Client: Which surface of the target does this nanobody cover? The target is a family 2 glycosyl transferase from Hyphomicrobiales.

Target: MQRRSAFLMPVYNPAHDDLTRTVESLLAQTEVADIVIVDDGSRISISEMLVPHDNIVVLRLDRNQGITAALNRGLEYIVSSGYEFVARMDCGDICARNRIAKQKAYMDGHPDTDLLGAFADIVDERGNHLFFEGTSGGRAAIGRKLQDNAAFKHPTFFFRTSWVRKFGGYSTNYPHAEDYEFMRRVHAQGNIECLEDVLLTYEKSSSSISSKNRSAQLWSRLRVQLKYLELASVPAYVGVARTIVTLLVPAPMWARLSQLYWGRTGQRGLAT

Starting binder: EVQLVESGGGLVQAGGSLRLSCVASGITFSNNWMAWYRQPPGNERDWVATISSRGTWYADSVKGRFTVSRDNAKNTLYLQMNSLEPEDTATYYCWDNNEQIWGQGTLVTVSS

Here is the predicted structure of the unmutated complex.
């Protein structure tokens, strides 16, 4: 019998230990899901790095085409294969054992929900807890957060393939913010929610792709904000203004200003 | 600057066929997702078919009768509609995922 859920995990030149730890967490799910890995042209074929398993499918691209292309290749496979749900995942993160069970149960009880996120435990490179990331307070809180930034981490996305059939996969127009555009599109044309359960451990690294692509990501974020601008929303204009200011301020200065501002207000100081 | 222009609509008898075209300008087709939607008179817009670089998907009401395809060299999306029924009467819209834009539509009327 076909499993109802599939993980979607793009990879490019992963560290062997990262790949192993992540895949082990996906295989250890209390509710079994298939694992679709998209090898975005890694030097060492991902199939050669993994122990074969009936639940794992590796789709290899001829060359590196970028994360959005890899995501869409995996989505095409998952949607064509008849799965009901996509569970997004990144190599290097750890999936909670009950993630599929929790997210699928919610979606079964809420047929109107198209995209479901969850909280992530953000840890340093040594595994020490830093903070939790996600959005509490339901659709209204998610809508307000989306005016400024993503409402939850991309590797916590759990969504219906029926939505993808109607509204497509990831847009190629927003490098490094394909997840943010996807969330804004679901918010505009469907229903988005976030579980308060902590279902992912996310390792923060100085060598992460988002750290290296700050300007491109901020520019893409701005373009998404303007694309989905709600003309009567004060938070929308505040979000745009914040992105413009962040884009104009050098990264070292922004870190200092962010520390002073967020330290004074006691708000969750999430790096974005 | 980016535009989608549908054509090929018209009046057709039940059981007949039509081929719709959607020419895109200002973009280059690649791995983008594209779709056809239709809006029956006085009703909301309904999903008809989607095409990606490797896959096609259809609403249950049109599966087996409609075929979506595209020619990336011509930046053109097609919808071949066979075995048309009066219930297929609608304005048909082309949609592009990457730009999140709609065409202006082309009217298809199926007479009994």
């Amino acid at each position: 019998m076909q499993r109802r859920s599939a993980f979607l995990m793009p990879v490019y030149n992963p560290a062997h230990d990262d790949l192993t730890r992540t895949v082990e967490s996906l295989l250890a799910q209390t509710e079994v899901a298939d694992i679709v890995i998209v090898d975005d042209g890694s030097r060492i074929s991902i199939s050669e790095m993994l122990v074969p398993h009936d639940n794992i499918v590796v789709l290899r691209l001829d060359r590196n085409q970028g994360i959005t292309a890899a995501l869409n290749r995996g989505l095409e496979y998952i949607v064509s294969s008849g799965y009901e749900f996509v569970a997004r995942m990144d190599c290097g993160d750890i999936c909670a054992r009950n993630r599929i069970a929790k997210q699928k149960a919610y979606m079964d009880g809420h047929p109107d929900t198209d995209l479901l996120g969850a909280f992530a435990d953000i840890v340093d490179e040594r595994g020490n807890h830093l903070f939790f990331e996600g959005t509490s307070g339901g659709r209204a809180a998610i809508g307000r957060k989306l005016q400024d930034n993503a409402a939850f981490k991309h590797p916590t996305f759990f969504f219906r393939t029926s939505w993808v059939r109607k509204f497509g996969g990831y847009s190629t127009n927003y490098p490094h913010a394909e997840d943010y555009e996807f969330m804004r599109r679901v918010h505009a044309q469907g229903n988005i929610e976030c579980l308060e359960d902590v279902l992912l451990t996310y390792e923060k690294s100085s060598s992460s792709i988002s750290s290296k692509n700050r300007s491109a990501q901020l520019w893409s974020r701005l373009r998404v904000q303007l694309k989905y601008l709600e003309l009567a929303s004060v938070p929308a204009y505040v979000g745009v203004a914040r992105t413009i200011v962040t884009l104009l301020v050098p990264a070292p200065m922004w870190a200092r200003l962010s520390q002073l501002y967020w330290g004074r207000t006691g708000q969750r100081g999430l790096a974005t | 600057e980016v535009q989608l222009v549908e054509s090929g609509g018209g009046l057709v008898q039940a059981g007949g066929s039509l081929r719709l075209s959607c020419v895109a300008s200002g973009i280059t087709f690649s791995n983008n997702w594209m779709a056809w939607y239709r809006q029956p008179p006085g009703n909301e817009r309904d999903w008809v078919a989607t095409i990606s670089s490797r896959g096609t998907w259809y609403a249950d009401s049109v599966k087996g009768r409609f075929t979506v395809s595209r020619d990336n060299a011509k930046n053109t999306l097609y919808l071949q509609m066979n075995s048309l029924e009066p219930e297929d009467t609608a304005t048909y819209y082309c949609w592009d995922n990457n730009e999140q834009i709609w065409g202006q539509g082309t009217l298809v009327t199926v007479s009994s």

Consultant: It covers helical patches around target E76, R165 and R185, plus the loop from G168 to N173. Numbering is sequential along each chain, not by an antibody scheme. All structures and outcomes here are computed, not measured.

Client: My colleague thinks the binder mutation R54D weakens binding. Is that so?

Consultant: Yes, the predicted loss is large. In CDR2, R54 forms a salt bridge with target E76, though it lies near the positive R73. D54 pairs with R73 instead but puts negative charge beside E76, probably a poor trade. Binder W33 also loses its hydrogen bond to target N72.

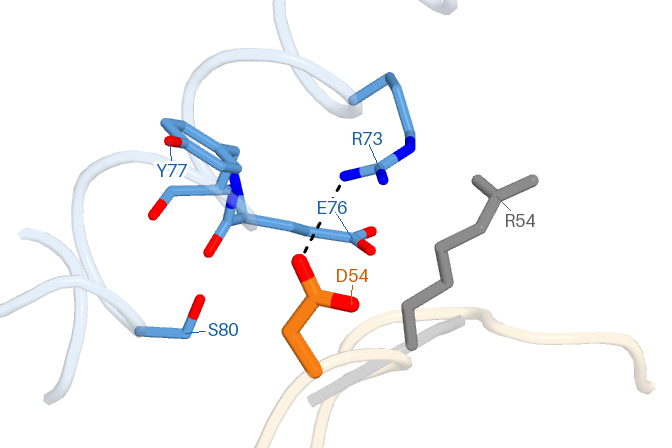
R54D near target R73 and E76, with the old side chain gray, the new one orange and target residues blue. In every panel, a dashed line is a polar contact in that particular model; the discussion ignores those that don't recur across predictions.

Client: Does T50D do anything to binding?

Consultant: Yes, it sharply weakens predicted binding. T50, in CDR2, hydrogen bonds to the backbone of target R165. With aspartate, no reliable pose emerges. A charge may be hard to accommodate against that backbone.

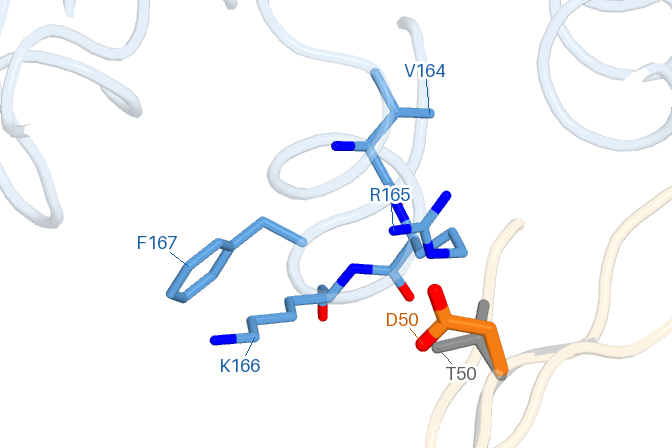
T50D laid onto the earlier pose, near target R165 and K166.

Client: Up, down or flat after W33F?

Consultant: Far down, in the prediction. W33, in CDR1, donates a hydrogen bond to target N72 and rests against E76, V164, G168 and G169. Phenylalanine is aromatic but smaller and lacks the ring NH, which may explain why the model finds no convincing placement.

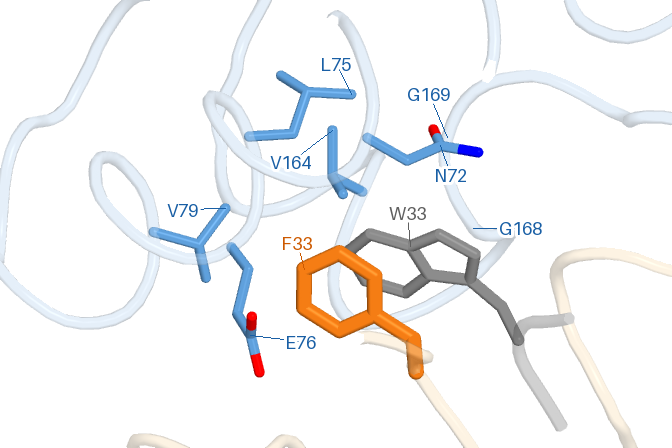
W33F among target N72, E76, V164 and G168.

Client: Should W33A be avoided?

Consultant: Yes, predicted binding drops steeply, and the pose is again uncertain. Alanine removes the whole ring, presumably leaving a gap over the target's glycines.

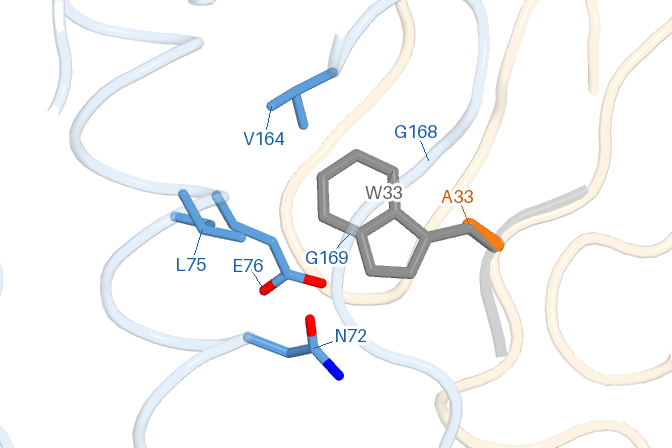
W33A laid onto the earlier pose, near target N72, G168 and G169.

Client: Is R54H a neutral change?

Consultant: No, it is predicted to be beneficial, and becomes the running best. H54 still lies against target R73 and E76, with a hydrogen bond to E76 replacing the salt bridge. Being mostly uncharged, histidine probably escapes repulsion from R73. Binder W57 also gains contact with E76, while the S53 side chain loses its bond there.

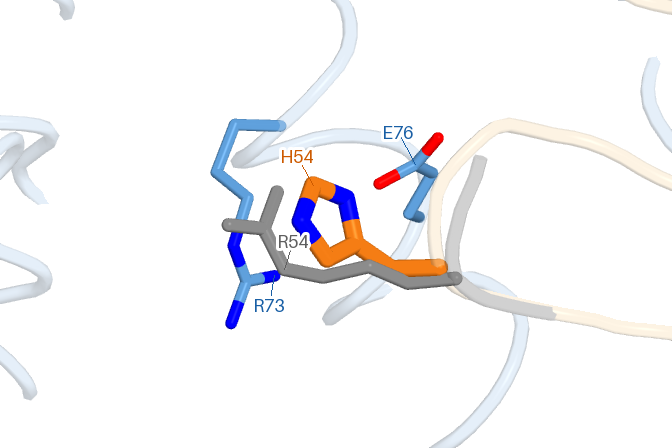
R54H beside target R73 and E76.

Client: Does S53G bind more poorly than the running best, as my colleague suspects?

Consultant: Yes, the prediction agrees. This CDR2 position bonds to target E76 through its backbone both before and after. However, binder W33 loses N72 and G169, and H54 loses R73. Glycine's flexibility may loosen the loop.

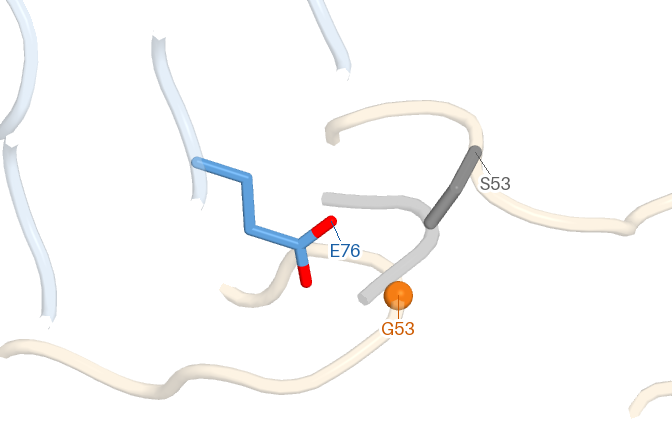
S53G beside target E76.

Client: Does T50S+S52D have any effect?

Consultant: Yes, predicted binding is much weaker. The pose shifts, and S50 bonds to target E76 instead of the R165 backbone. In CDR2, S52 hydrogen bonds to E76, whereas D52 only grazes Q65. Repulsion between the acids is plausible, but neither mutation is tested alone.

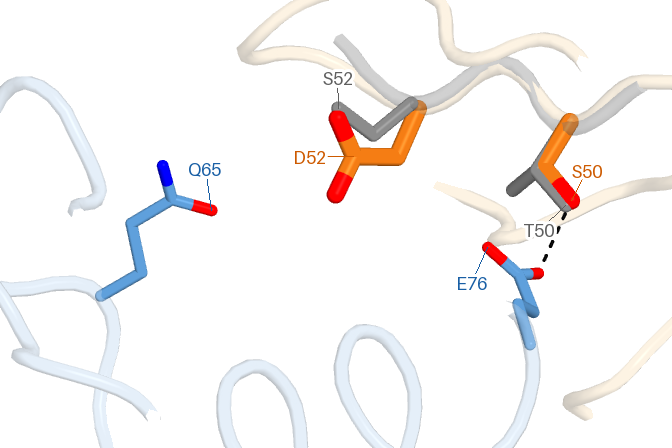
T50S+S52D near target Q65 and E76, with the old binder laid onto the new pose.

Client: Which way does binding go after N31L: up, down or flat?

Consultant: Down, as modelled. Neither side chain at this CDR1 position touches the target consistently, so its own contacts don't explain the result. Elsewhere, binder H54 and W57 lose some contact with E76, and N98 loses a bond to S171.

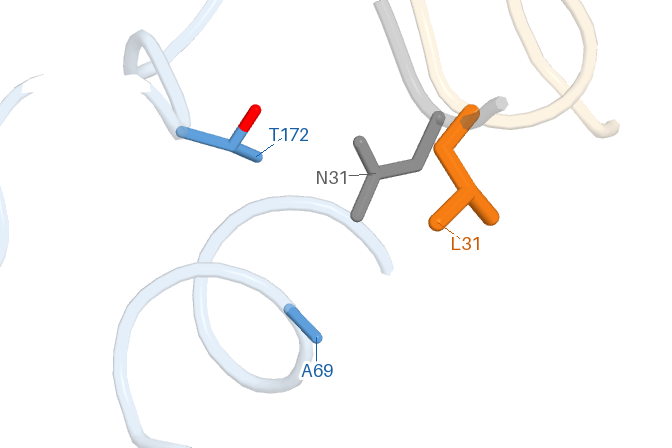
N31L with target A69 and T172.

Client: Is W33L one to avoid?

Consultant: Yes, expected binding falls a long way, with no dependable pose. Leucine is hydrophobic, but it probably cannot match tryptophan's broad, flat face, and it offers target N72 no hydrogen bond.

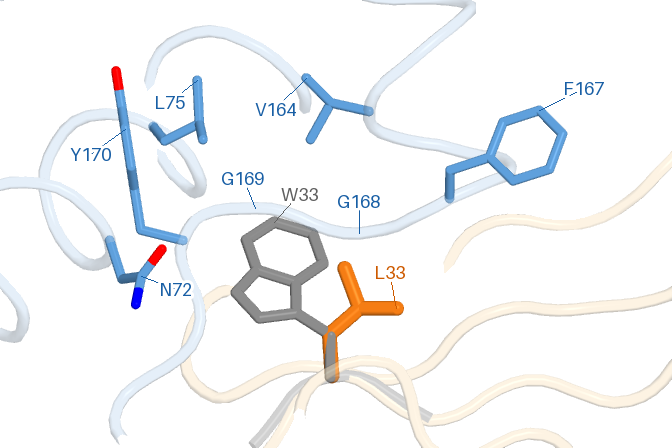
W33L laid onto the earlier pose, near target N72, L75 and V164.

Client: Is N97Q+Q100D neutral for binding?

Consultant: No, the pair improves predicted binding and joins R54H in the running best. Both sit in CDR3. N97 touches target G168 and bonds to R185 and the G169 backbone, while Q97 simply leans on R185. Q100 contacts R185, Q189 and K227, while D100 keeps only K227. Binder W57 gains a bond to S80. An acid may suit this positive neighborhood, but no salt bridge appears, and neither mutation can be credited alone.

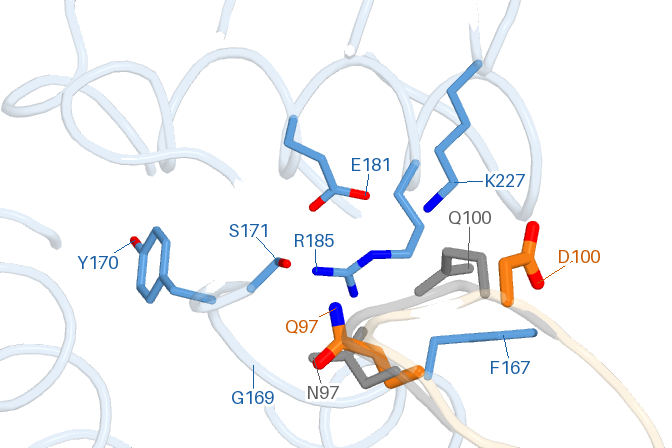
N97Q+Q100D near target G169, R185 and K227.

Client: My colleague expects Q97K to bind more poorly than the running best. Your opinion?

Consultant: The prediction agrees, by a wide margin. K97 adds contacts with target F167 through G169 and a bond to the Y170 backbone. But it brings positive charge next to R185, which probably outweighs those gains. Binder W33 also loses its N72 bond.

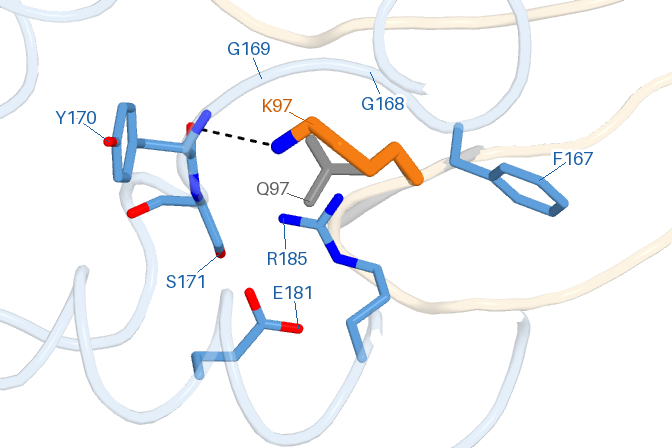
Q97K near target F167, Y170 and R185.

Client: Does W33N change binding at all?

Consultant: Yes, it greatly weakens it in the model, and no trustworthy pose is found. Asparagine can donate a hydrogen bond, but is probably too short to reach target N72 and cover V164 and the glycines as tryptophan does.

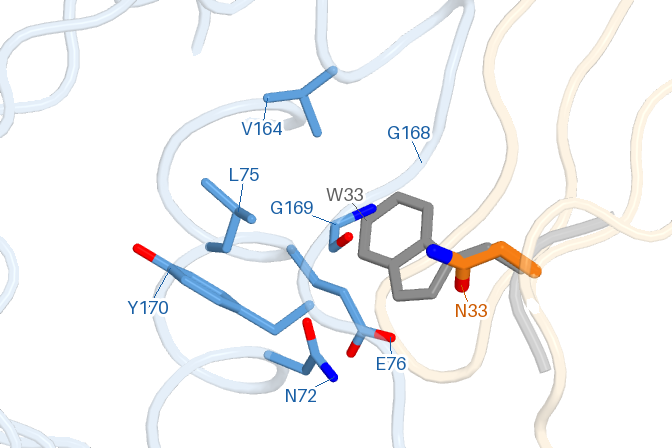
W33N laid onto the earlier pose, near target N72, V164 and G168.

Client: And after H54S+E99D: up, down or flat?

Consultant: Predicted binding goes down. S54 keeps a hydrogen bond to target E76 but gives up histidine's packing against R73 and E76. In CDR3, D99 bonds to N173 just as E99 does. Binder W33 and W47 lose their bonds to N72 and R165. The missing ring could be responsible, though this trial cannot separate the mutations.

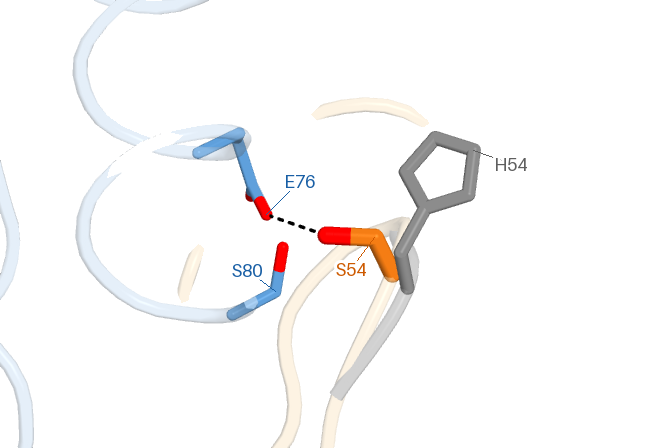
H54S from this pair, near target E76 and S80, with the old binder laid onto the new pose.

Client: Should H54E be avoided?

Consultant: Yes, computed binding drops. E54 keeps the backbone bond to target E76 but loses the side-chain bond and the contact with R73. Binder W57 also lets go of E76 and S80. As with aspartate, an acid seems ill suited beside E76.

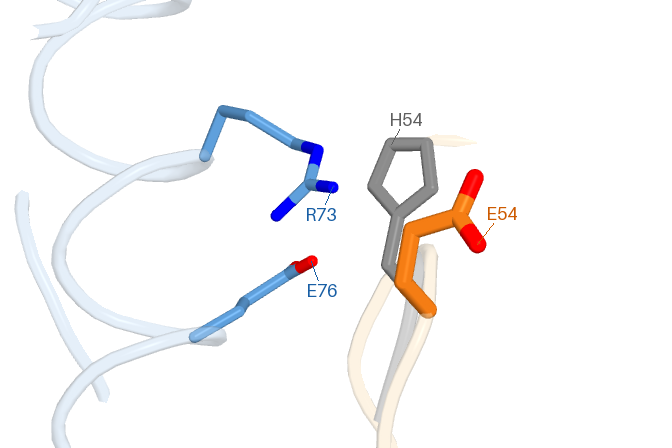
H54E beside target R73 and E76.

Client: Is S53I neutral as far as binding goes?

Consultant: Yes, it is predicted to be about neutral, so the running best keeps serine. The backbone bond to target E76 survives. Taken with S53G, this suggests that the position tolerates a larger side chain better than having none.

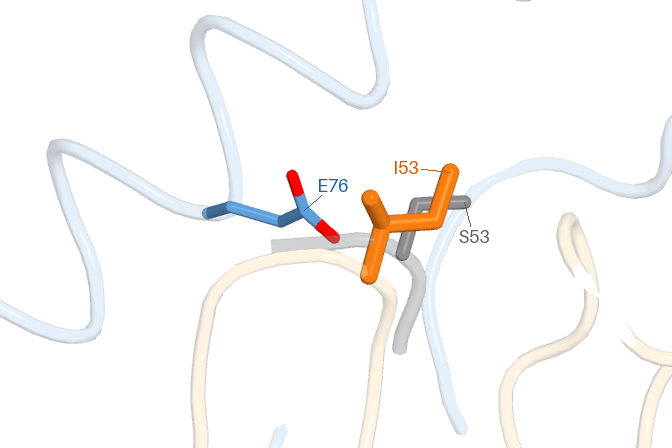
S53I beside target E76.

Client: Is my colleague right that W33H+Q97W binds more poorly than the running best?

Consultant: Yes, much more poorly in the prediction, and its placement is unresolved. Histidine offers a ring NH for target N72 but less surface than W33, while W97 adds bulk where glutamine meets R185. Losing W33 could be enough, given the earlier trials, so the effect of Q97W remains unknown.

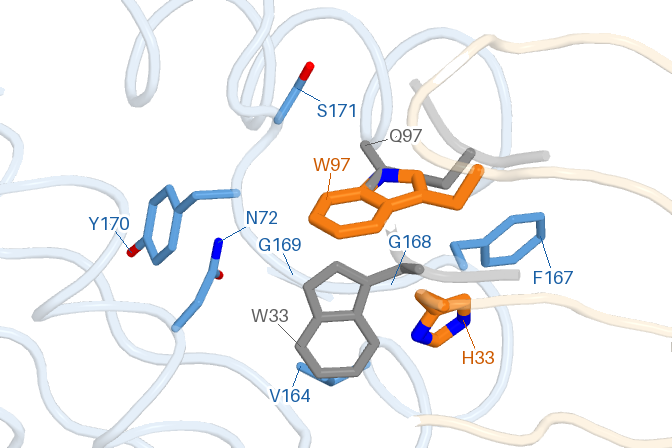
W33H+Q97W near target N72, V164 and the stretch from F167 to S171.

Client: Which design comes out best overall?

Consultant: The one with R54H+N97Q+Q100D. It is predicted to bind far better than the start, with a confidently modelled interface.

Final binder: EVQLVESGGGLVQAGGSLRLSCVASGITFSNNWMAWYRQPPGNERDWVATISSHGTWYADSVKGRFTVSRDNAKNTLYLQMNSLEPEDTATYYCWDQNEDIWGQGTLVTVSS

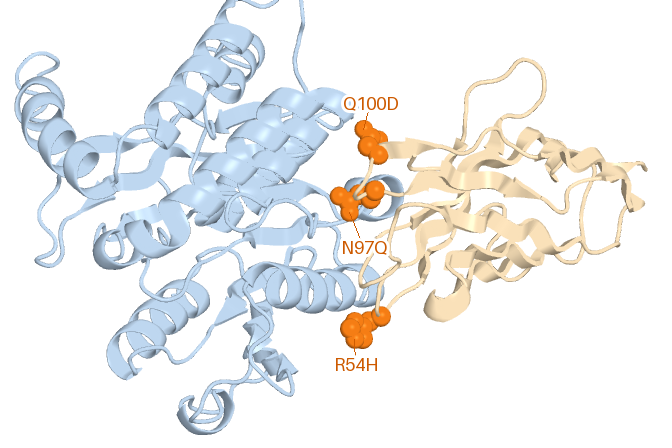
The final complex, with the target pale blue, the binder pale orange and the changed side chains as orange spheres.

Client: So what does this target want from a binder?

Consultant: The predictions favor tryptophan at binder position 33, covering target V164, G168 and G169 and bonding to N72. Around target E76, they favor hydrogen bond donors: S52, the backbone at 53, and H54, which also fits against R73. Binder T50 and framework residues Y37 and W47 hold the backbone of target R165 and K166, while W57 and W95 lie against V79 and F167. Of these, only T50 is varied.

In CDR3, the favored pairing is neutral Q97 against target R185 with acidic D100 by K227, while N98 and E99 hydrogen bond to the loop around N173. The predictions argue against smaller residues at 33, acids at 50, 54 and possibly 52, glycine at 53, leucine at 31, and lysine at 97.